# A nanobody against the twitching motility protein PilT

Our target was a protein from Actinomycetota annotated as twitching motility protein PilT, and the sequence we used may be a single domain of it.

The target sequence: MSLVLDAGALLAIDRRDRQVGAILRVAQQERIAVRTSPAAVAQVWRHGARQAQLAKILAGVAAPPLDLETGRRLGALLGVAGGSDVVDAHVASLARADDRVLTSDPDDLRDLLDALAVEADVVRV

The binder was a nanobody of 115 residues, which began as: QVQLVESGGALVQPGGSLRLSCAASGFFVNSARSRWYRQAPGKEREWVAGMSSDTGSTSYEDSVKGRFTISRDDARNTVYLQMNSLKPEDTAVYYCNVDILVNYWGQGTQVTVSS

A model of the two together, with the target as the first chain:
Amino acid sequence: MSLVLDAGALLAIDRRDRQVGAILRVAQQERIAVRTSPAAVAQVWRHGARQAQLAKILAGVAAPPLDLETGRRLGALLGVAGGSDVVDAHVASLARADDRVLTSDPDDLRDLLDALAVEADVVRV
Amino acid sequence: QVQLVESGGALVQPGGSLRLSCAASGFFVNSARSRWYRQAPGKEREWVAGMSSDTGSTSYEDSVKGRFTISRDDARNTVYLQMNSLKPEDTAVYYCNVDILVNYWGQGTQVTVSS
């Protein structure tokens, strides 16, 4: 099992949200892998000197690239799901069965995960 | 540290009611799947009731359906099991279980239903 973060979860980290902080502390203690999309990072990263908590957390987070093969897979996913949000699609594509996805918009992520036929849990943050 | 402390177990007569509490610390109960399990003497631990993390939807083992209710108080960070119409076969140690990323267990609280 692993933890996947969308842009809303990254924003929550940036503002030191207690709920997300508690989840990340458990992930660290239990050595749970944490992943996010580089595109989601781009949506929230502005000034590293003013985002110290986000910078600290991102140092331990894997961010698989959105390469050409991934881009094709995300396009196919969006075609099936009927959406256009590439960043949400990339985040959903990182999830595996029994993973947890942290999001501020659980309905959109749930729709994408259903289209992928991935049984991951969605946690609203 | 994640910690779960159950309370509320007691000796009650058949037909009685109890409310079990599971006070959580180190995380927020609305971030986790919450469950109650029980273990009778000489038996395997069995699932009793569950609650999903974000929707709060509930599910129950068939023999307790309609008698037991799982609930949650986010402000007090506590999970409850309301047990009504208790029967001698409900006698067990009751365990709180939360699944935030891995499973955490409380130490259990004894419920005894006897005349």

The site ran along a target helix, from R18 to E30, and took in the loop residues M1 and I32 and the strand residues L3, R100 and D121 to R124. Residues are numbered sequentially along each chain, so the nanobody's numbers follow no antibody scheme. Both chains have a residue 100, and R100 always means the target's.

Every structure and binding outcome here came from computational prediction, with nothing measured in an assay. A script chose the mutations, all in the binder, and each was made on the running best and compared with it.

## CDR1 and CDR3 along the helix

Let's begin in CDR1, where S31F likely made the nanobody a looser binder than the starting design. Binder S31 had rested against Q19 and I23 of the target helix. With phenylalanine there, the complex could not be placed with confidence, so we had no new contacts to trust. A plausible reading is that the ring needed more room than this spot offered.

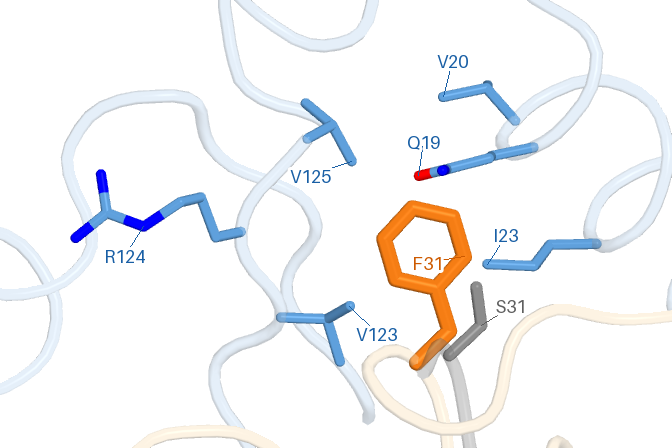
S31F near target Q19, I23 and V123 to V125, with the old side chain in gray, the new one in orange and the target's residues in blue. Throughout, dashed lines are the polar contacts of just the one model drawn; the text goes by what most predictions agree on, which may be fewer bonds.

In CDR3, the sequence containing I100D was predicted to bind the target more loosely. Binder I100 had packed against target I23 and V26, two hydrophobic side chains on the helix, and the aspartate variant gave no reliable arrangement. Target R100 was nearby, but any attraction to it presumably failed to pay for putting a carboxylate on a greasy surface.

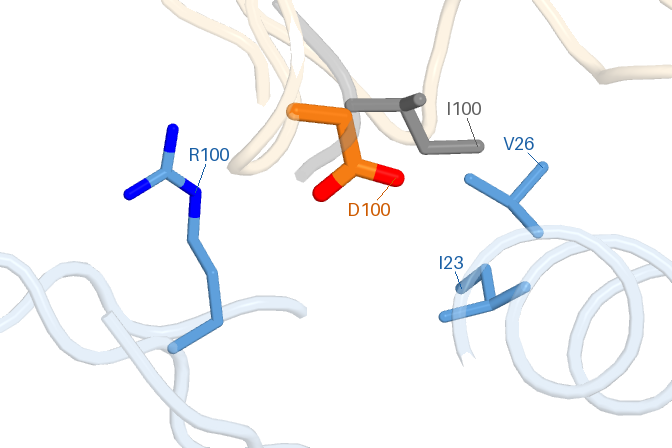
I100D, laid onto the earlier design's pose, with target I23, V26 and R100.

## CDR2 beside the strand

Predicted binding improved after D54N, and this design became the running best. Binder D54 had formed a salt bridge with target R110, whereas the asparagine only grazed R110, V122 and R124. So we gave up a salt bridge and came out ahead, which these contacts did not explain. Exposed ion pairs are often worth little, and a neutral amide may have been cheaper to hold against the strand.

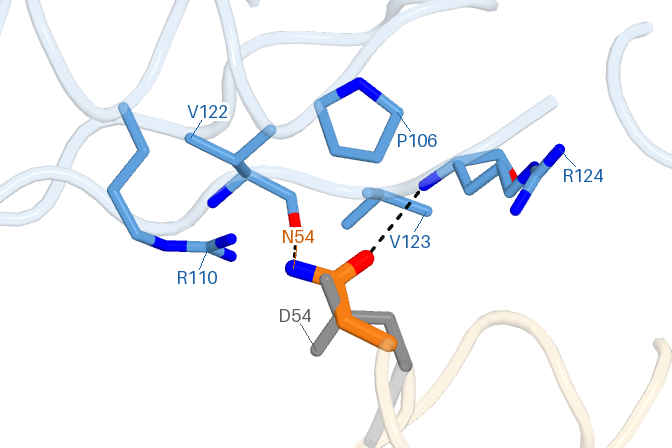
D54N with target P106, R110 and V122 to R124.

Next door, S53P was also computed to improve binding, and it was carried forward alongside N54. The serine had hardly reached target V123, while the proline packed against it. Proline offers a small nonpolar ring that suits a valine, and it also restricts the backbone. Either the added contact or a steadier CDR2 could have accounted for the gain.

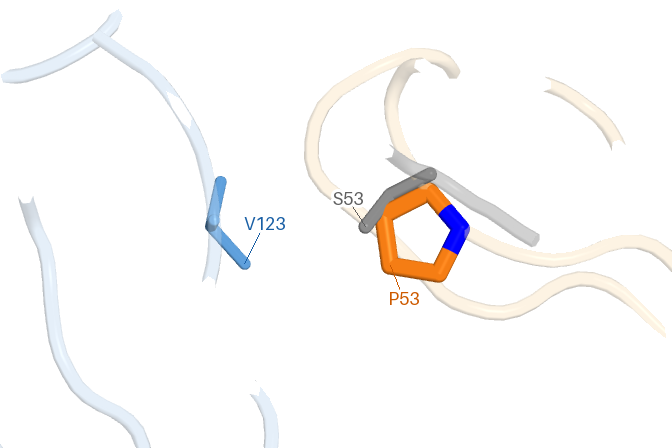
S53P beside target V123.

## The helix face and its polar neighbors

S31N, placed in the running best, seemed inconsequential for predicted binding, so serine stayed. In the current model, binder S31 made a hydrogen bond to target Q19 and packed on I23, and asparagine did the same. One compact polar side chain had apparently stood in for another.

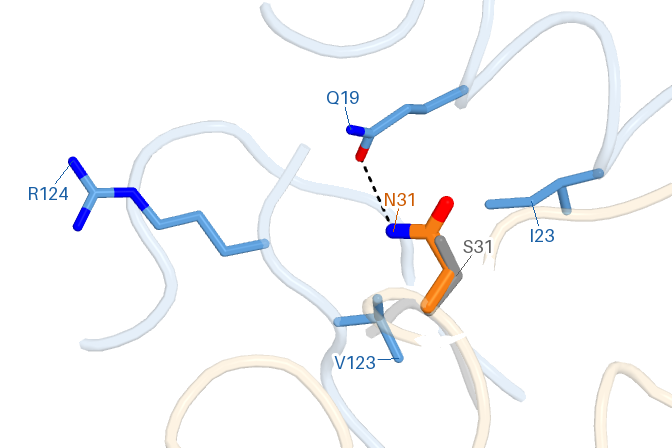
S31N with target Q19, I23, V123 and R124.

The I100L variant gained predicted affinity and became the running best. The isoleucine had packed on target I23 and V26 and made a backbone hydrogen bond to R100, yet the leucine only brushed those residues. Elsewhere, binder P53 gained contact with target D121, while binder Y104 lost its packing on V26 and its hydrogen bond to E30.

Those contacts gave no clear reason for the gain. Leucine keeps the size and hydrophobicity of isoleucine but branches farther from the backbone, which may have let the loop sit more comfortably.

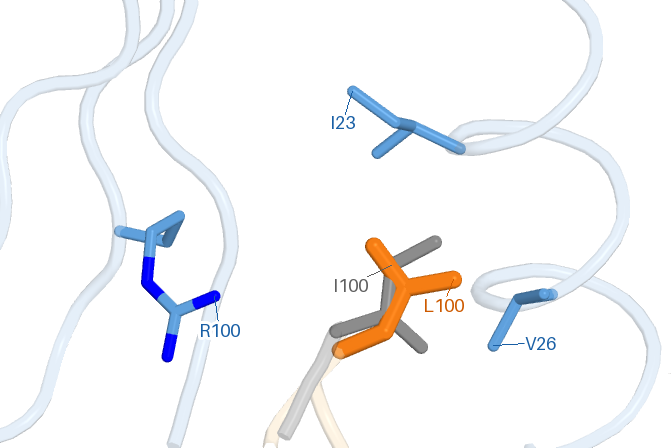
I100L with target I23, V26 and R100.

R33I likely made the binder looser than the running best. Binder R33, in CDR1, had formed a salt bridge with target D121, and the isoleucine was left with only marginal contact to D121 and R100. Binder L100 gained packing on V26, while P53 lost its contact with D121. The simplest inference is that this salt bridge mattered, since a short hydrocarbon side chain has nothing to offer a carboxylate.

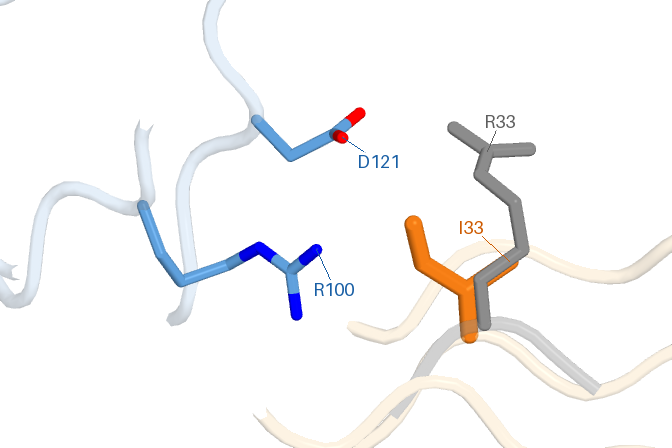
R33I with target R100 and D121.

## CDR3 between the helix and R100

The sequence containing L101I was predicted to bind far more loosely. Binder L101 had nestled among target M1, V26, A27, I32 and R100, a mostly hydrophobic pocket, and with isoleucine no dependable complex emerged. Notice that these two side chains have the same atoms. Shape was therefore the probable issue, with isoleucine branching close to the backbone and leucine carrying its bulk farther out. The preference for leucine ran the same way as at binder position 100.

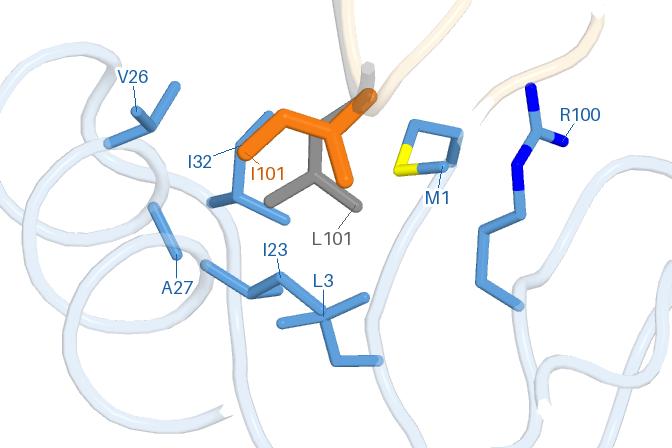
L101I among target M1, L3, I23, V26, A27, I32 and R100.

Modelled binding deteriorated sharply after D99P. Binder D99 had held target R100 through both a salt bridge and a backbone hydrogen bond, and the proline variant could not be positioned with confidence. Proline has no charge and no backbone NH, and it may also have bent CDR3 out of shape. This mutation could not tell us which of those changes mattered most.

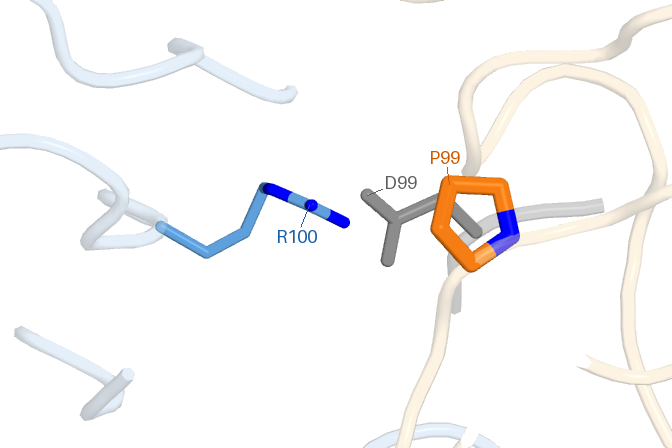
D99P, laid onto the earlier design's pose, with target R100.

What L101F did to predicted binding was reduce it. The phenylalanine kept the leucine's contacts with target M1, V26, A27 and I32, added L3 and I23, and lost R100. Binder N30 gained a hydrogen bond to Q19, Y104 recovered its bond to E30 and L100 packed on V26, while P53 came away from D121.

A broader footprint had not helped. The pocket apparently could take an aromatic ring, but perhaps only by shifting the loop into a less favorable fit.

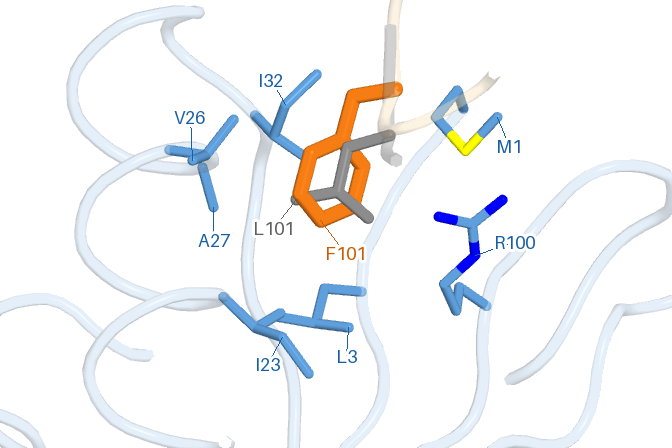
L101F among target M1, L3, I23, V26, A27, I32 and R100.

V102M appeared unfavorable to binding in the predictions. Binder V102 had packed on target E30, and methionine did too. Binder L100 gained packing on V26 and a backbone hydrogen bond to R100, Y104 bonded to E30, and P53 lost D121. The contacts did not account for the decline, though a longer, more flexible side chain may have cost more to hold in place without finding a new partner.

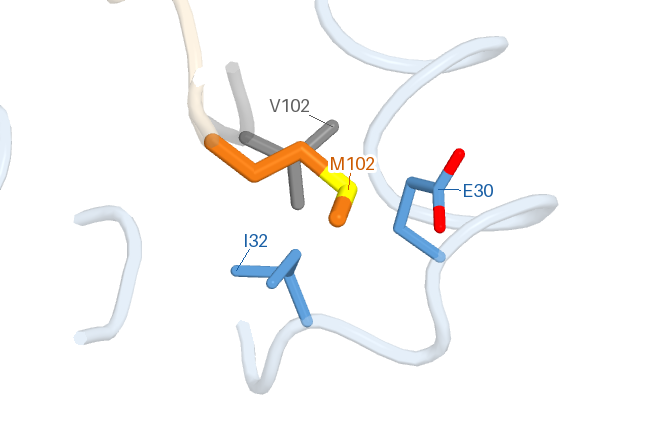
V102M with target E30 and I32.

## CDR1 against the helix

The S31G variant lost a great deal of predicted affinity. Glycine removed the side chain of binder S31, which had been bonded to target Q19 and packed on I23, and the model no longer found a convincing complex. It may also have made CDR1 more flexible. Taken with phenylalanine and asparagine, this suggested that position 31 needed a side chain, but a modest one.

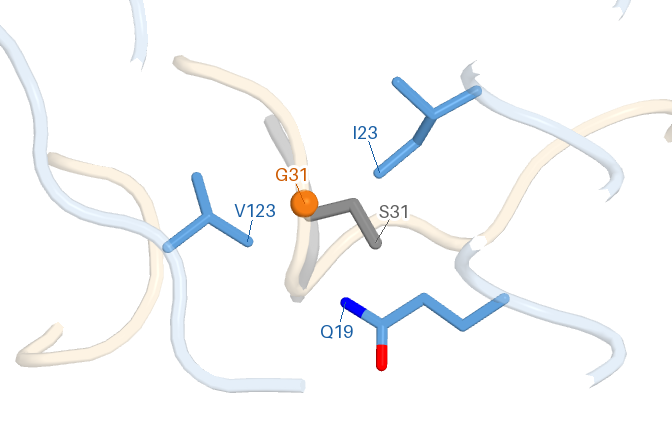
S31G with target Q19, I23 and V123.

G26W likely made the nanobody a much looser binder. Binder G26 had only skimmed target A22 and R25, while tryptophan packed on both and on target V26. The new contacts did not explain so large a loss. Glycine can adopt backbone angles that other residues find costly, so the loop may have needed that freedom, or the indole may have crowded the helix.

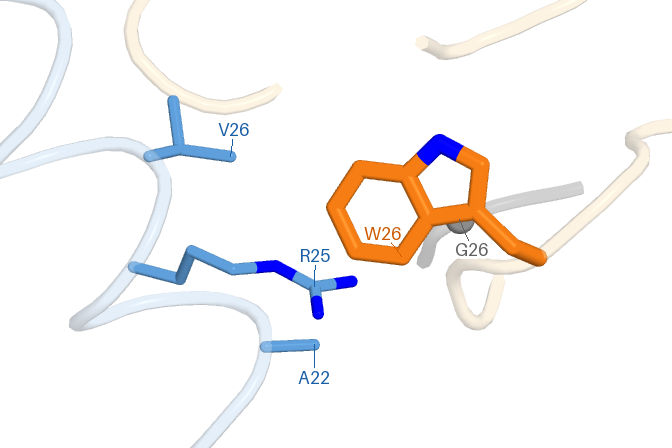
Binder G26W with target A22, R25 and V26.

## The tip of CDR3

The sequence containing L101R was expected to bind far more loosely. Binder L101 had occupied the pocket formed by target M1, V26, A27, I32 and R100, and the arginine variant yielded no trustworthy arrangement. Arginine would have brought a positive charge into mostly nonpolar surroundings, close to the like charge of R100, which probably made it a poor match.

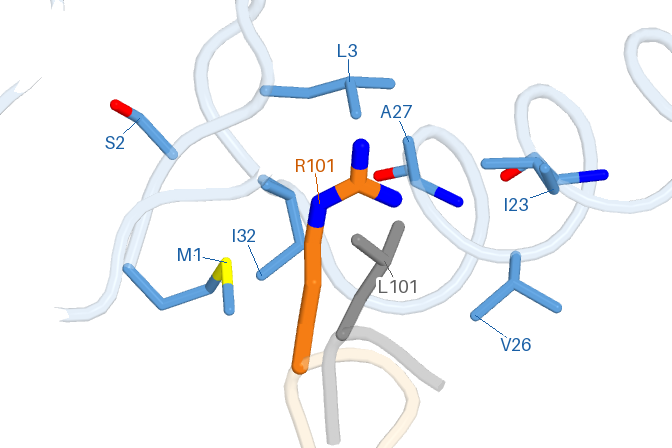
L101R, laid onto the earlier design's pose, with target M1 to L3, I23, V26, A27 and I32.

Computed binding fell steeply after L100F. Binder L100 had touched target I23, V26 and R100 only lightly, while phenylalanine packed properly on I23 and V26. At the same time, its neighbor L101 lost contact with R100. The ring may have gained its own contacts by disturbing the loop around it. Both phenylalanine mutations in CDR3 had now parted binder residue 101 from R100, which was suggestive but did not establish a cause.

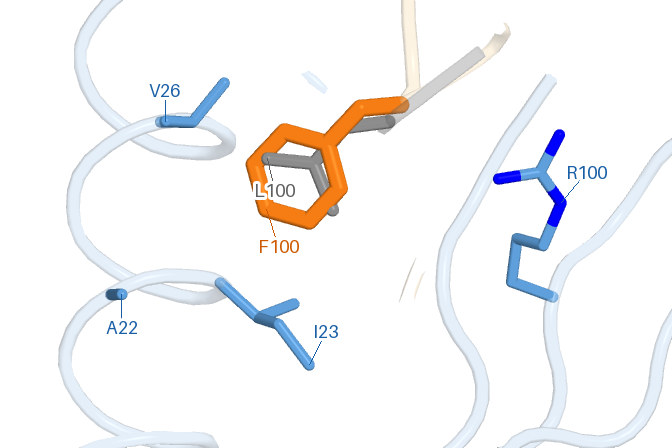
L100F with target A22, I23, V26 and R100.

L101K was predicted to reduce binding greatly. The leucine's packing on target M1, V26, A27, I32 and R100 again gave way to a complex too uncertain to interpret. Lysine is slimmer than arginine, but it too would have had to bury a charge. With the isoleucine and phenylalanine results, this pointed to a pocket selective for both hydrophobicity and shape.

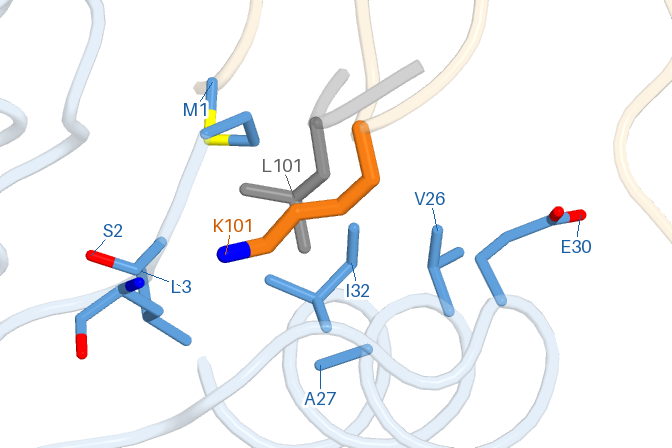
L101K, laid onto the earlier design's pose, with target M1 to L3, V26, A27, E30 and I32.

## CDR1 at Q19 and I23

S31T, placed in the running best, seemed favorable to predicted binding, and it was kept. Binder S31 had made a hydrogen bond to target Q19 and packed on I23. Threonine packed on both, and the neighboring binder N30 now supplied a hydrogen bond to Q19. Binder L100 also packed on V26 and Y104 bonded to E30, while P53 lost D121.

Those outlying changes had also appeared in designs predicted to bind less well, so they were unlikely to be the whole explanation. Threonine's extra methyl group may have filled the space against the helix while keeping the side chain small and polar.

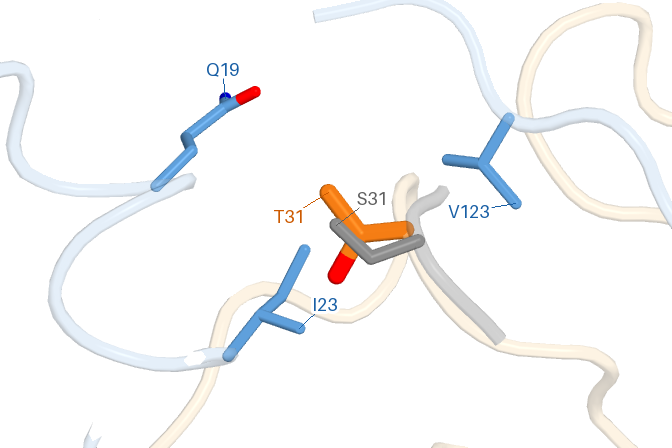
S31T with target Q19, I23 and V123.

## The interface as a whole

That design was the best overall. It carried S31T/S53P/D54N/I100L, had a confidently modelled interface, and was predicted to bind far better than the starting nanobody.

Its sequence was: QVQLVESGGALVQPGGSLRLSCAASGFFVNTARSRWYRQAPGKEREWVAGMSPNTGSTSYEDSVKGRFTISRDDARNTVYLQMNSLKPEDTAVYYCNVDLLVNYWGQGTQVTVSS

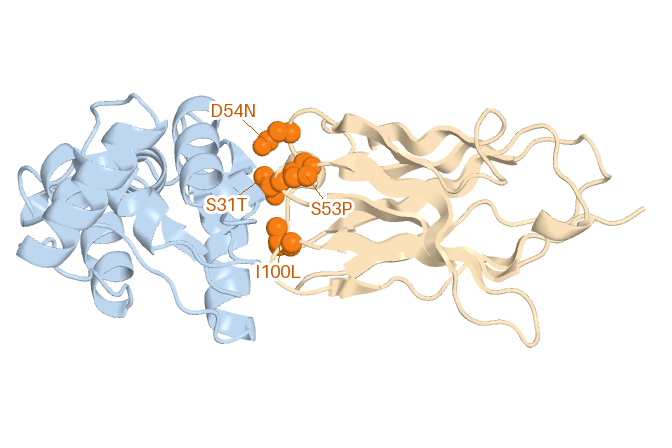
The whole final complex, with the target in pale blue, the binder in pale orange and the side chains that differ from the start as orange spheres.

So what did this target want from a binder? In CDR3, the predictions favored leucine at position 101, seated among target V26, A27, I32 and R100, and another leucine at 100, against V26. Valine was preferred to methionine at 102, beside target E30. They also favored keeping the charged pairs of binder D99 with target R100 and binder R33 with target D121.

Along the helix, the predictions favored a small polar residue at binder position 31, ideally threonine, and keeping glycine at 26. Binder F28 lay on target R18, Q19 and A22, N30 bonded to Q19, and Y104 met V26 and E30, though none of these was varied. Against the strand, the preference was for proline at 53, packed on target V123, and neutral asparagine at 54, which in the final model packed on V123 and R124 and made a hydrogen bond to the backbone of R124.

The predictions argued against charged residues at binder positions 100 and 101, isoleucine at 101, proline at 99 and glycine at 31. They also went against every large aromatic introduced, at 26, 31, 100 and 101, even where it touched more of the target. On this surface, they favored side chains of modest size whose shape and polarity matched their neighbors.